# Substitutions in an antibody Fv directed at TonB

The target is the energy transducer TonB from a Thermoanaerobaculia bacterium.

Target sequence: MARRMKIEGTVELSLLVDETGKVLDVRLDKGVQQNVGINEAATQAARTAKFNPATKDGVRVKMWYRLTIPFRL

Starting Fv, with heavy chain (HC) and light chain (LC) each numbered sequentially: VH: QVQLVQSGAEVKKPGSSVKVSCKASGGSFSFQTISWVRQAPGQGLEWMGGIIPISGYTNYAQKFQGRVTITADESTSTAYMELSSLRSEDTAVYYCARSILRNNPRSGLDVWGQGTMVTVSS VL: QSVLTQPPSVSGAPGQRVTISCTGGNSNIGAGVGIHWYQQLPGAAPKLLIYGEDERPSGVPDRFSGSQSGTSASLAITGLQADDEADYYCQSTDDDGLHFFFGGGTQLTVL

Backbone model:
Amino acid sequence: MARRMKIEGTVELSLLVDETGKVLDVRLDKGVQQNVGINEAATQAARTAKFNPATKDGVRVKMWYRLTIPFRL
Amino acid sequence: QVQLVQSGAEVKKPGSSVKVSCKASGGSFSFQTISWVRQAPGQGLEWMGGIIPISGYTNYAQKFQGRVTITADESTSTAYMELSSLRSEDTAVYYCARSILRNNPRSGLDVWGQGTMVTVSS
Amino acid sequence: QSVLTQPPSVSGAPGQRVTISCTGGNSNIGAGVGIHWYQQLPGAAPKLLIYGEDERPSGVPDRFSGSQSGTSASLAITGLQADDEADYYCQSTDDDGLHFFFGGGTQLTVL
Repeated sequence: MARRMKIEGTVELSLLVDETGKVLDVRLDKGVQQNVGINEAATQAARTAKFNPATKDGVRVKMWYRLTIPFRL
Repeated sequence: QVQLVQSGAEVKKPGSSVKVSCKASGGSFSFQTISWVRQAPGQGLEWMGGIIPISGYTNYAQKFQGRVTITADESTSTAYMELSSLRSEDTAVYYCARSILRNNPRSGLDVWGQGTMVTVSS
Repeated sequence: QSVLTQPPSVSGAPGQRVTISCTGGNSNIGAGVGIHWYQQLPGAAPKLLIYGEDERPSGVPDRFSGSQSGTSASLAITGLQADDEADYYCQSTDDDGLHFFFGGGTQLTVL
């Protein structure tokens, strides 16, 4: 494979994480155009992931997380 | 809660390689960054490189480019750092550390392994 | 190329306030990049103390605080205690969220 033909890209996701760390919603804010399968794979993995919940004044809260995932295509 | 447990201490000869493991438990391994940071005796912290397991994206400090390889195995939640062409100056404690892959705000390295002493001597 | 500069040492007496500076440049602190701070007690792994300029992880007491202005960041420790004697590092991250670079560290002595 010619390395110079490979395009490095990023996938940007917004994830709604509830008070238990469960992902309730996933939004694809930016994807890569050259391999749309990466966009779906990242989105699907995020739906099943578990995160530490956010806290406000020591209380767990629901919050949107922003992820920027670089890929080497 | 997330924990990082590293492989044990190693004594190596100059010119050889070392591979240190870092097993994560708790949390989503795929959506973390795993960094390797070393500290020579009496010296400061030096970032060597890291990996984002979900994408396999790696970045290495220029000083170590060509000598360090960082990999991750999602099935075992384990990251590895291999440093080749060892010299006496590579004698240090090697830490793995993780950050949450998040940018609002950027997370620091909030979980650290216990460290792995690597001694390079004749 | 980002360089973070810290004084090699600072000292203070119990109960006093000390500050530790971290000087960067226009491409990091001057561009609003939040600096992380770590405490390393003798013989221990580093511990995250402050992230994103001024956020404290759970379990870090509020006598530790961070701030940034211009091209400098500062860690303030009030009510200084003997077991605050440690090395302190500032740290910045690049846009990919993966490239971390540390300041040279500051040794805090409690007299």

All structures and binding outcomes here are computational predictions rather than measurements.

## The HC loops and the target's strands

Round 1 combines HC I52T, T58A and R102M. In the starting design, HC I52 packs against target P70, the HC T58 backbone hydrogen-bonds to target R72, and HC R102 lies against target Y65. In this variant, predicted recognition of the target is far poorer. No reliable binding mode emerges, so the cause cannot be located, and the starting design remains the parent.

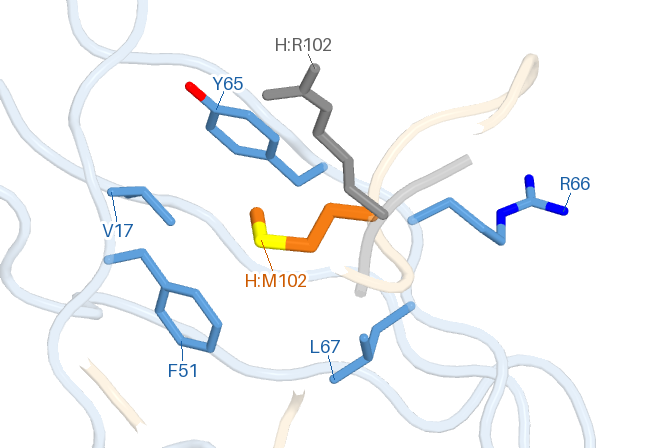
HC R102M near target F51, Y65 and L67, with the old side chain in gray, the new one in orange and target residues in blue. Dashes in these pictures mark polar contacts in a single prediction; the discussion ignores those that don't recur across predictions.

Round 2 introduces HC R102I with LC G97P and F100V. Of the original residues, only HC R102 makes steady contact, at target Y65. The substitutions are predicted to reduce affinity. HC I102 retains Y65 and LC P97 reaches target P70, but hydrogen bonds to target K50, W64 and R72 disappear, which may outweigh the added packing.

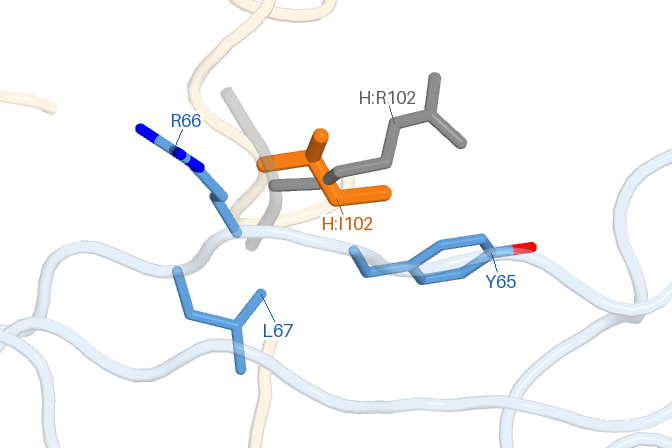
HC R102I beside target Y65, R66 and L67.

Round 3 makes HC I100P, N103I, N104G and G108Q in CDR-H3. HC N103 and N104 hydrogen-bond along target W64, R66 and T68, while HC I100 grazes target N52 and HC G108 has no steady partner. This form is expected to grip the target less tightly. HC I103 keeps the backbone pairing with R66 but loses the T68 bond, and the other new residues make no steady contact. Removing the asparagine amides plausibly weakens the hold on this strand.

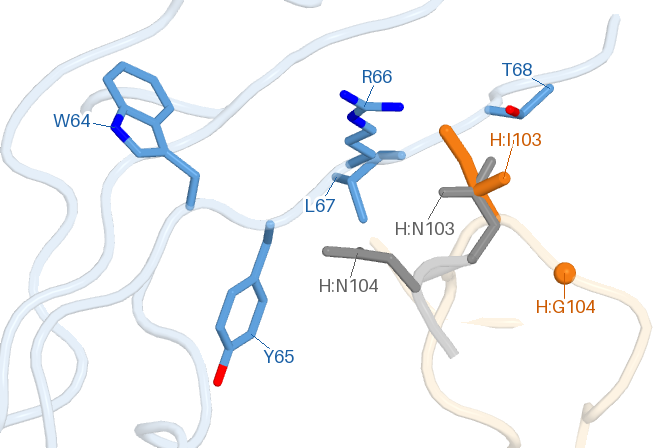
HC N103I and N104G along target W64 to T68.

Round 4 tests HC Q32Y, at a CDR-H1 position without steady target contact. The computed verdict is destabilizing for binding. The tyrosine packs against target F51 and bonds to the target N52 backbone, but HC N104 loses its bonds to target W64 and R66. In this background, the new contacts seem to come at the strand's expense.

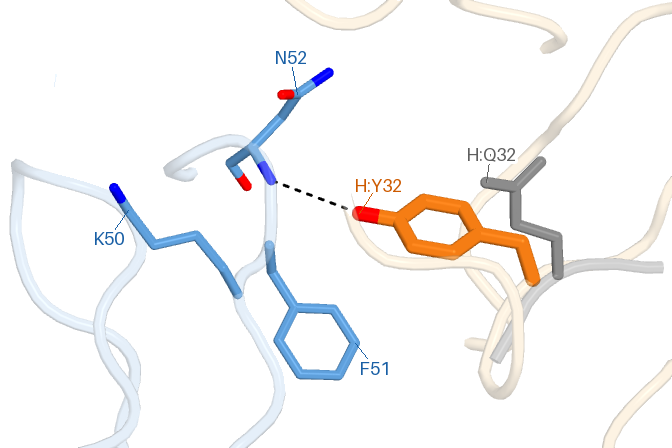
HC Q32Y beside target K50, F51 and N52.

Round 5 brings together HC S55T, R98F and N104S. HC S55 bonds to the target P70 backbone and touches target F71, HC R98 brushes target N52, and HC N104 binds the backbone of target W64 and R66. Modelled recognition of the target is much poorer. The complex has no dependable pose, leaving the individual effects unresolved.

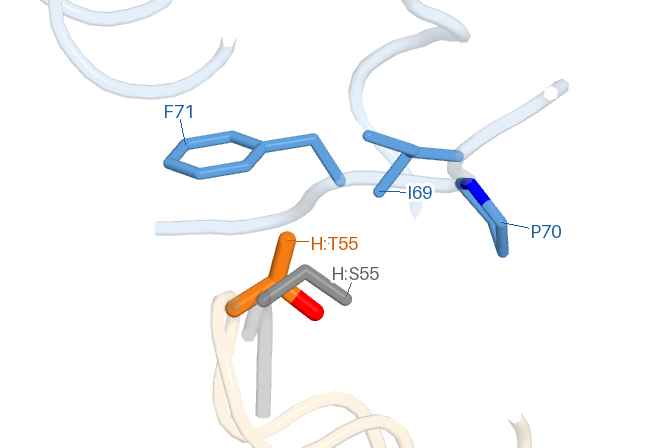
HC S55T beside target I69, P70 and F71.

Round 6 examines HC R102I alone, replacing the arginine that rests on target Y65. The substitution reduces predicted affinity. Isoleucine contacts both target F51 and Y65, but the pose shifts and HC N104 loses its hold on target W64 and R66. The nonpolar side chain suits these rings, yet accommodating it here apparently disturbs its neighbor.

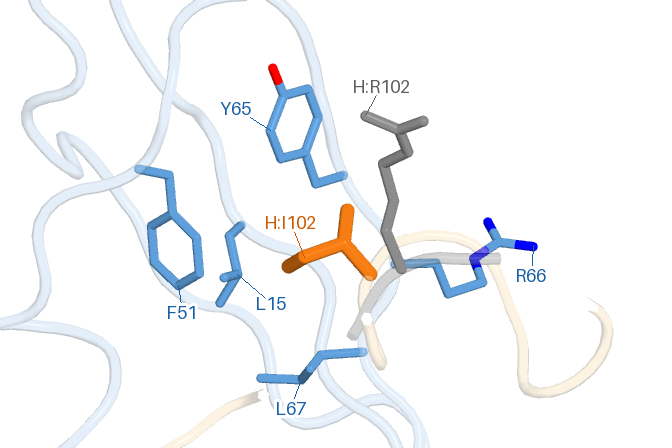
HC R102I with target F51, Y65 and L67.

## The target helix and the surface around F51

Round 7 makes HC F31I. The phenylalanine covers a hydrophobic patch formed by target A45, A46, A49, F51, L67 and I69. The resulting form is predicted to hold the target less tightly. Isoleucine keeps only A45, A46 and I69, and the Fv shifts, gaining some contacts but losing bonds to target K50 and R72. The smaller side chain probably leaves the patch underfilled.

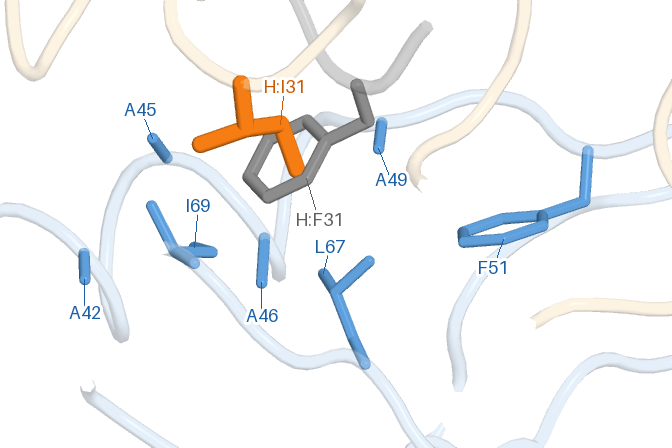
HC F31I among target A45, A46, A49, F51, L67 and I69.

Round 8 combines HC S28E and Q32Y with LC H99L. HC S28 touches target A49 and bonds to the target K50 backbone, whereas the other positions lack steady contacts. The combination is computed to stabilize binding and becomes the parent. In a shifted pose, HC E28 keeps only A49, HC Y32 packs against target F51, and LC L99 has no steady partner. HC R98 and R102 gain bonds to target N52 and Y65, respectively. Unlike in round 4, HC N104 keeps its strand bonds, which may let the tyrosine's packing pay off, although no single substitution can be credited.

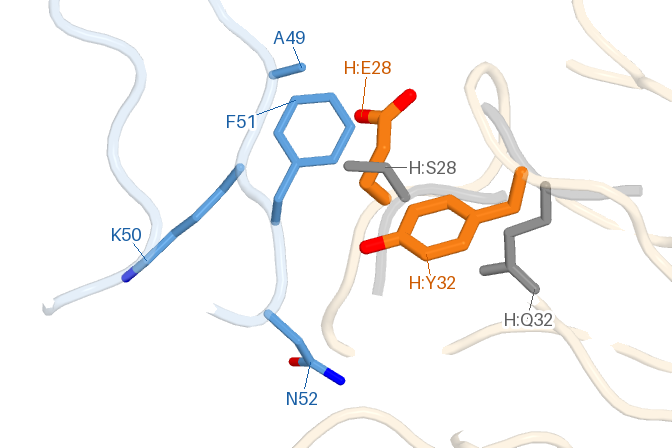
HC S28E and Q32Y beside target A49 to N52.

Round 9 tests HC I100P, where isoleucine now contacts target F51 and Y65. In this variant, predicted recognition is better, and it becomes the parent. Proline retains only F51 and the bond from HC R98 to target N52 is lost, but HC Y32 gains one to the target K50 backbone and HC N104 packs against Y65. Proline's restricted backbone may hold CDR-H3 in a favorable shape.

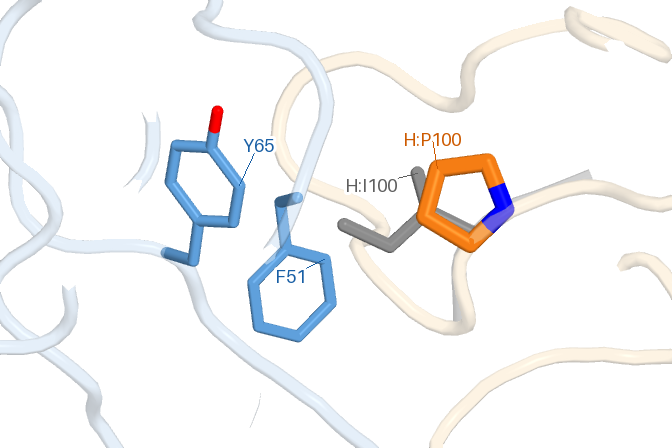
HC I100P beside target F51 and Y65.

Round 10 applies HC F31I to this parent, whose phenylalanine still spans the patch from the target helix to F51 and L67. The substitution sharply reduces predicted affinity. Isoleucine again gives up target A49, F51 and L67, and HC Y32 also leaves F51. New helix contacts from HC E28 and I54 apparently cannot compensate for the uncovered surface.

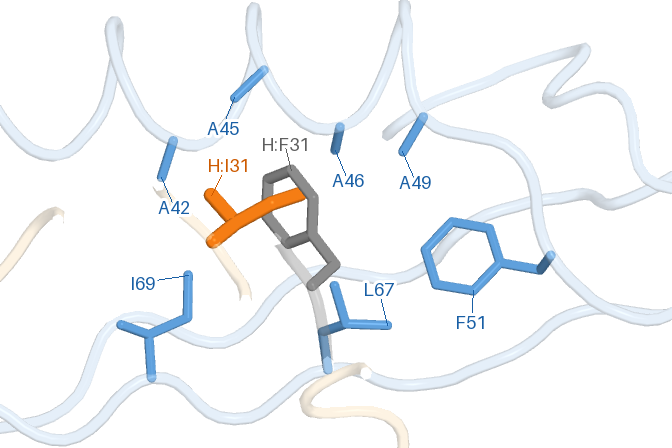
HC F31I with target A45, A46, A49, F51, L67 and I69.

## The LC contacts and the hydrophobic center

Round 11 introduces HC I52M and R98N with LC R56Y and L99Y. HC I52 contacts target P70, and HC R98 grazes target N52. LC R56 bonds to target T55 and D57, and LC L99 by now lies against target A2, R3 and R4. This form is expected to grip far less tightly. No credible pose is obtained, so contacts offer no explanation.

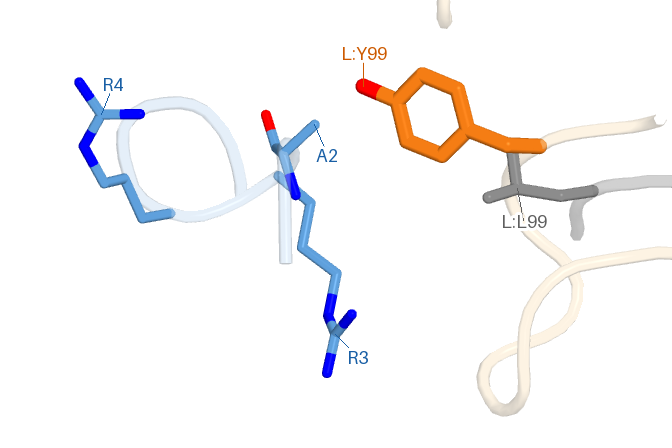
LC L99Y beside target A2, R3 and R4.

Round 12 joins HC F31I and R102I with LC V33N and E55N. HC F31 fills the hydrophobic patch, HC R102 packs against and bonds to target Y65, LC E55 bonds to the target D57 backbone, and LC V33 has no steady contact. The predicted effect is stabilizing, and the variant becomes the parent. HC I31 sits on target A42, A45, A46 and I69, while HC I102 covers target F51, Y65 and L67. HC E28 gains a bond to target T48, and the LC asparagines make little or no contact. The isoleucines, each unfavorable alone in earlier parents, seem complementary, since I102 takes over surface that F31 vacates. A contribution from the LC changes cannot be excluded.

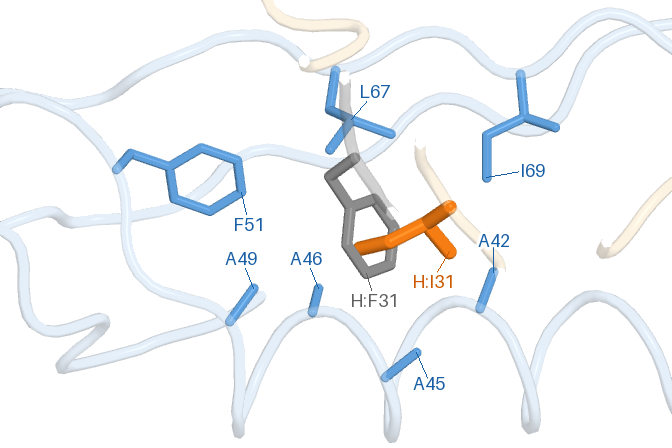
HC F31I against target A42, A45, A46 and I69.

Round 13 makes HC S30N and Y57D with LC Y51D and F101Y. HC S30 skims target A45, and HC Y57 packs against target M5, I7 and P70 while bonding to the M5 backbone. LC Y51 contacts target N52, and LC F101 contacts target M1. Computed recognition is far poorer in this variant. HC D57 forms a salt bridge with target R72, but the other new residues make little or no contact. An exposed charge pair probably cannot replace the aromatic packing lost around the target's N-terminus.

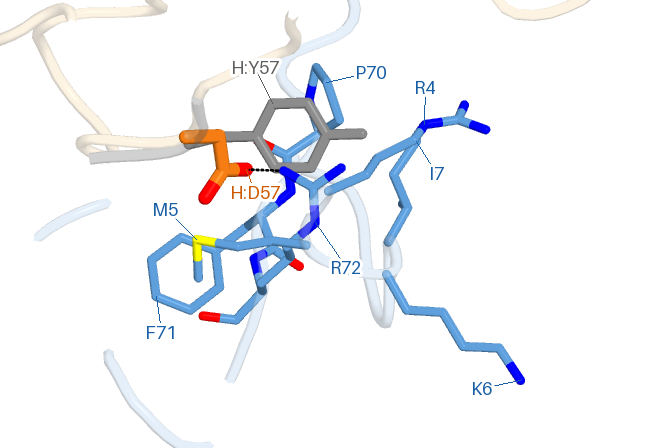
HC Y57D among target M5, I7, P70 and R72.

## The CDR-H3 and CDR-L3 contacts

Round 14 tests HC I102Y, replacing the isoleucine that contacts target F51, Y65 and L67. The substitution is predicted to reduce affinity greatly. Tyrosine keeps F51 and Y65 but misses L67, and HC L101 and N103 lose bonds to target T68 and R66, respectively. The bulkier ring likely pries the loop away from the strand.

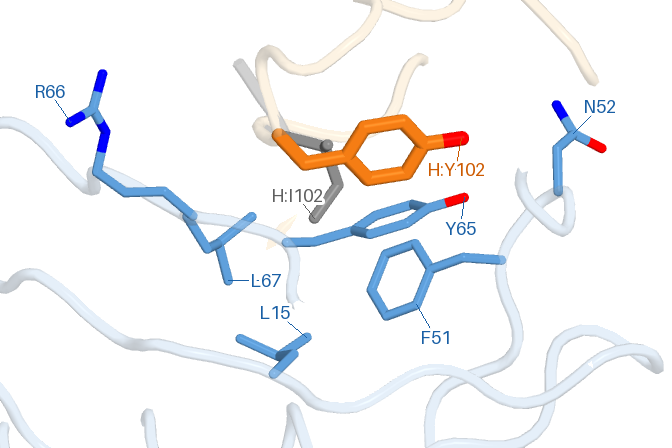
HC I102Y with target F51, Y65 and L67.

Round 15 makes HC N104I. The asparagine bonds to the backbone of target W64 and R66 and packs against target Y65 and R66. This form is modelled as gripping much less tightly. Isoleucine touches only R66, pairing with it through the backbone, and HC N103 loses a bond to the same residue. A hydrocarbon side chain cannot satisfy the strand's polar edge, which probably explains the loss.

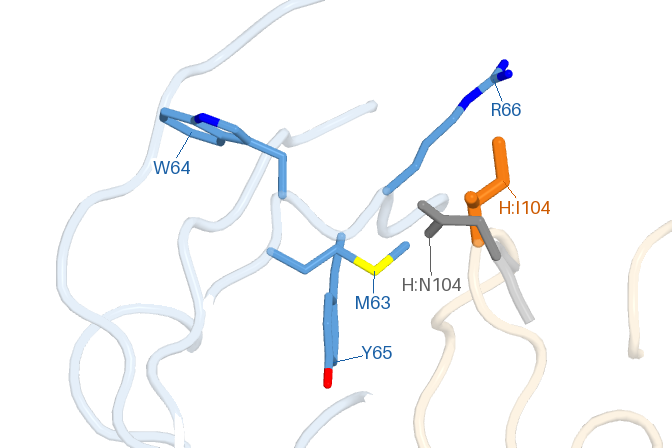
HC N104I along target W64, Y65 and R66.

Round 16 examines HC P100V, where proline rests against target F51. The change is computed to be destabilizing for binding. Valine keeps that contact, but amid other rearrangements HC L101 leaves target L67 and HC I31 leaves target A42. Together with round 9, this suggests that proline matters more for loop shape than for direct packing.

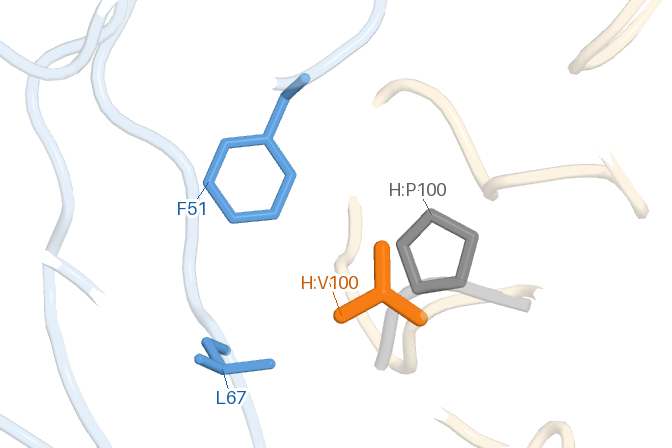
HC P100V beside target F51 and L67.

Round 17 combines HC E28S, P53L and N104D with LC L99F. HC E28 contacts target A45, T48 and A49, HC N104 binds target W64 to R66, LC L99 covers target A2 to R4, and HC P53 has no steady partner. Predicted recognition is much poorer. HC S28 merely grazes the helix, HC L53 adds no contact, HC D104 keeps only a backbone pairing with R66, and LC F99 retains only R4. Aspartate lacks asparagine's side-chain hydrogen-bond donor, a plausible contributor among these simultaneous losses.

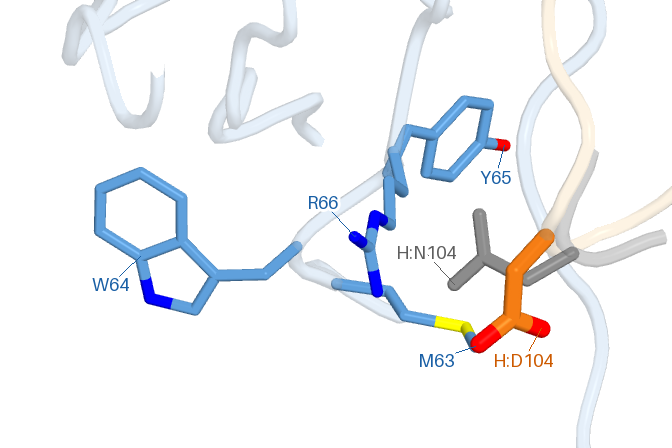
HC N104D along target W64, Y65 and R66.

Round 18 tests LC D96S, at an aspartate that forms a salt bridge with target R4. The substitution lowers predicted affinity. Serine still touches R4 but cannot pair with its charge, the likeliest reason for the decline.

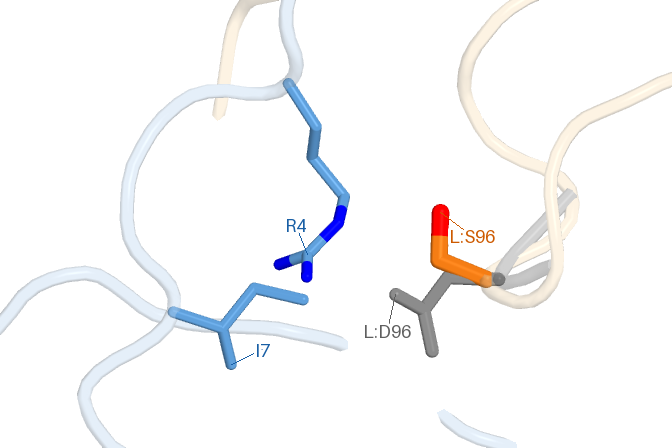
LC D96S near target R4 and I7.

## The interface as a whole

The best design is the round 12 variant, predicted to bind far better than the starting Fv, with a confidently modelled interface. It carries HC S28E, F31I, Q32Y, I100P and R102I, and LC V33N, E55N and H99L.

Its sequence: VH: QVQLVQSGAEVKKPGSSVKVSCKASGGEFSIYTISWVRQAPGQGLEWMGGIIPISGYTNYAQKFQGRVTITADESTSTAYMELSSLRSEDTAVYYCARSPLINNPRSGLDVWGQGTMVTVSS VL: QSVLTQPPSVSGAPGQRVTISCTGGNSNIGAGNGIHWYQQLPGAAPKLLIYGEDNRPSGVPDRFSGSQSGTSASLAITGLQADDEADYYCQSTDDDGLLFFFGGGTQLTVL

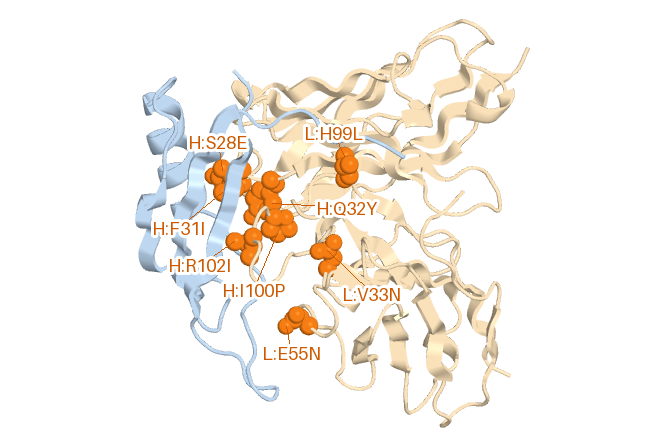
The final complex, with the target in pale blue, the binder in pale orange and side chains that differ from the start as orange spheres.

The predictions favor continuous nonpolar coverage from the target helix to F51, L67 and I69. HC I31 and I102 provide it together, flanked by HC I54 and L101. Along target W64 to T68, they favor backbone pairing and the amides of HC N103 and N104, with HC P100 probably shaping the loop.

At the margins, the preferred design places HC E28 at target T48, HC Y32 at the target K50 backbone, and HC I52 and S55 at target P70. The target's N-terminal segment is met by aromatic HC Y57, aliphatic LC L99 and acidic LC D96, which pairs with target R4.

The predictions disfavor shrinking HC F31 without covering the vacated surface, placing tyrosine at HC 102, replacing HC P100 or N104, and removing the charge at LC 96. New contacts generally fail to help when they cost hydrogen bonds along the target strand.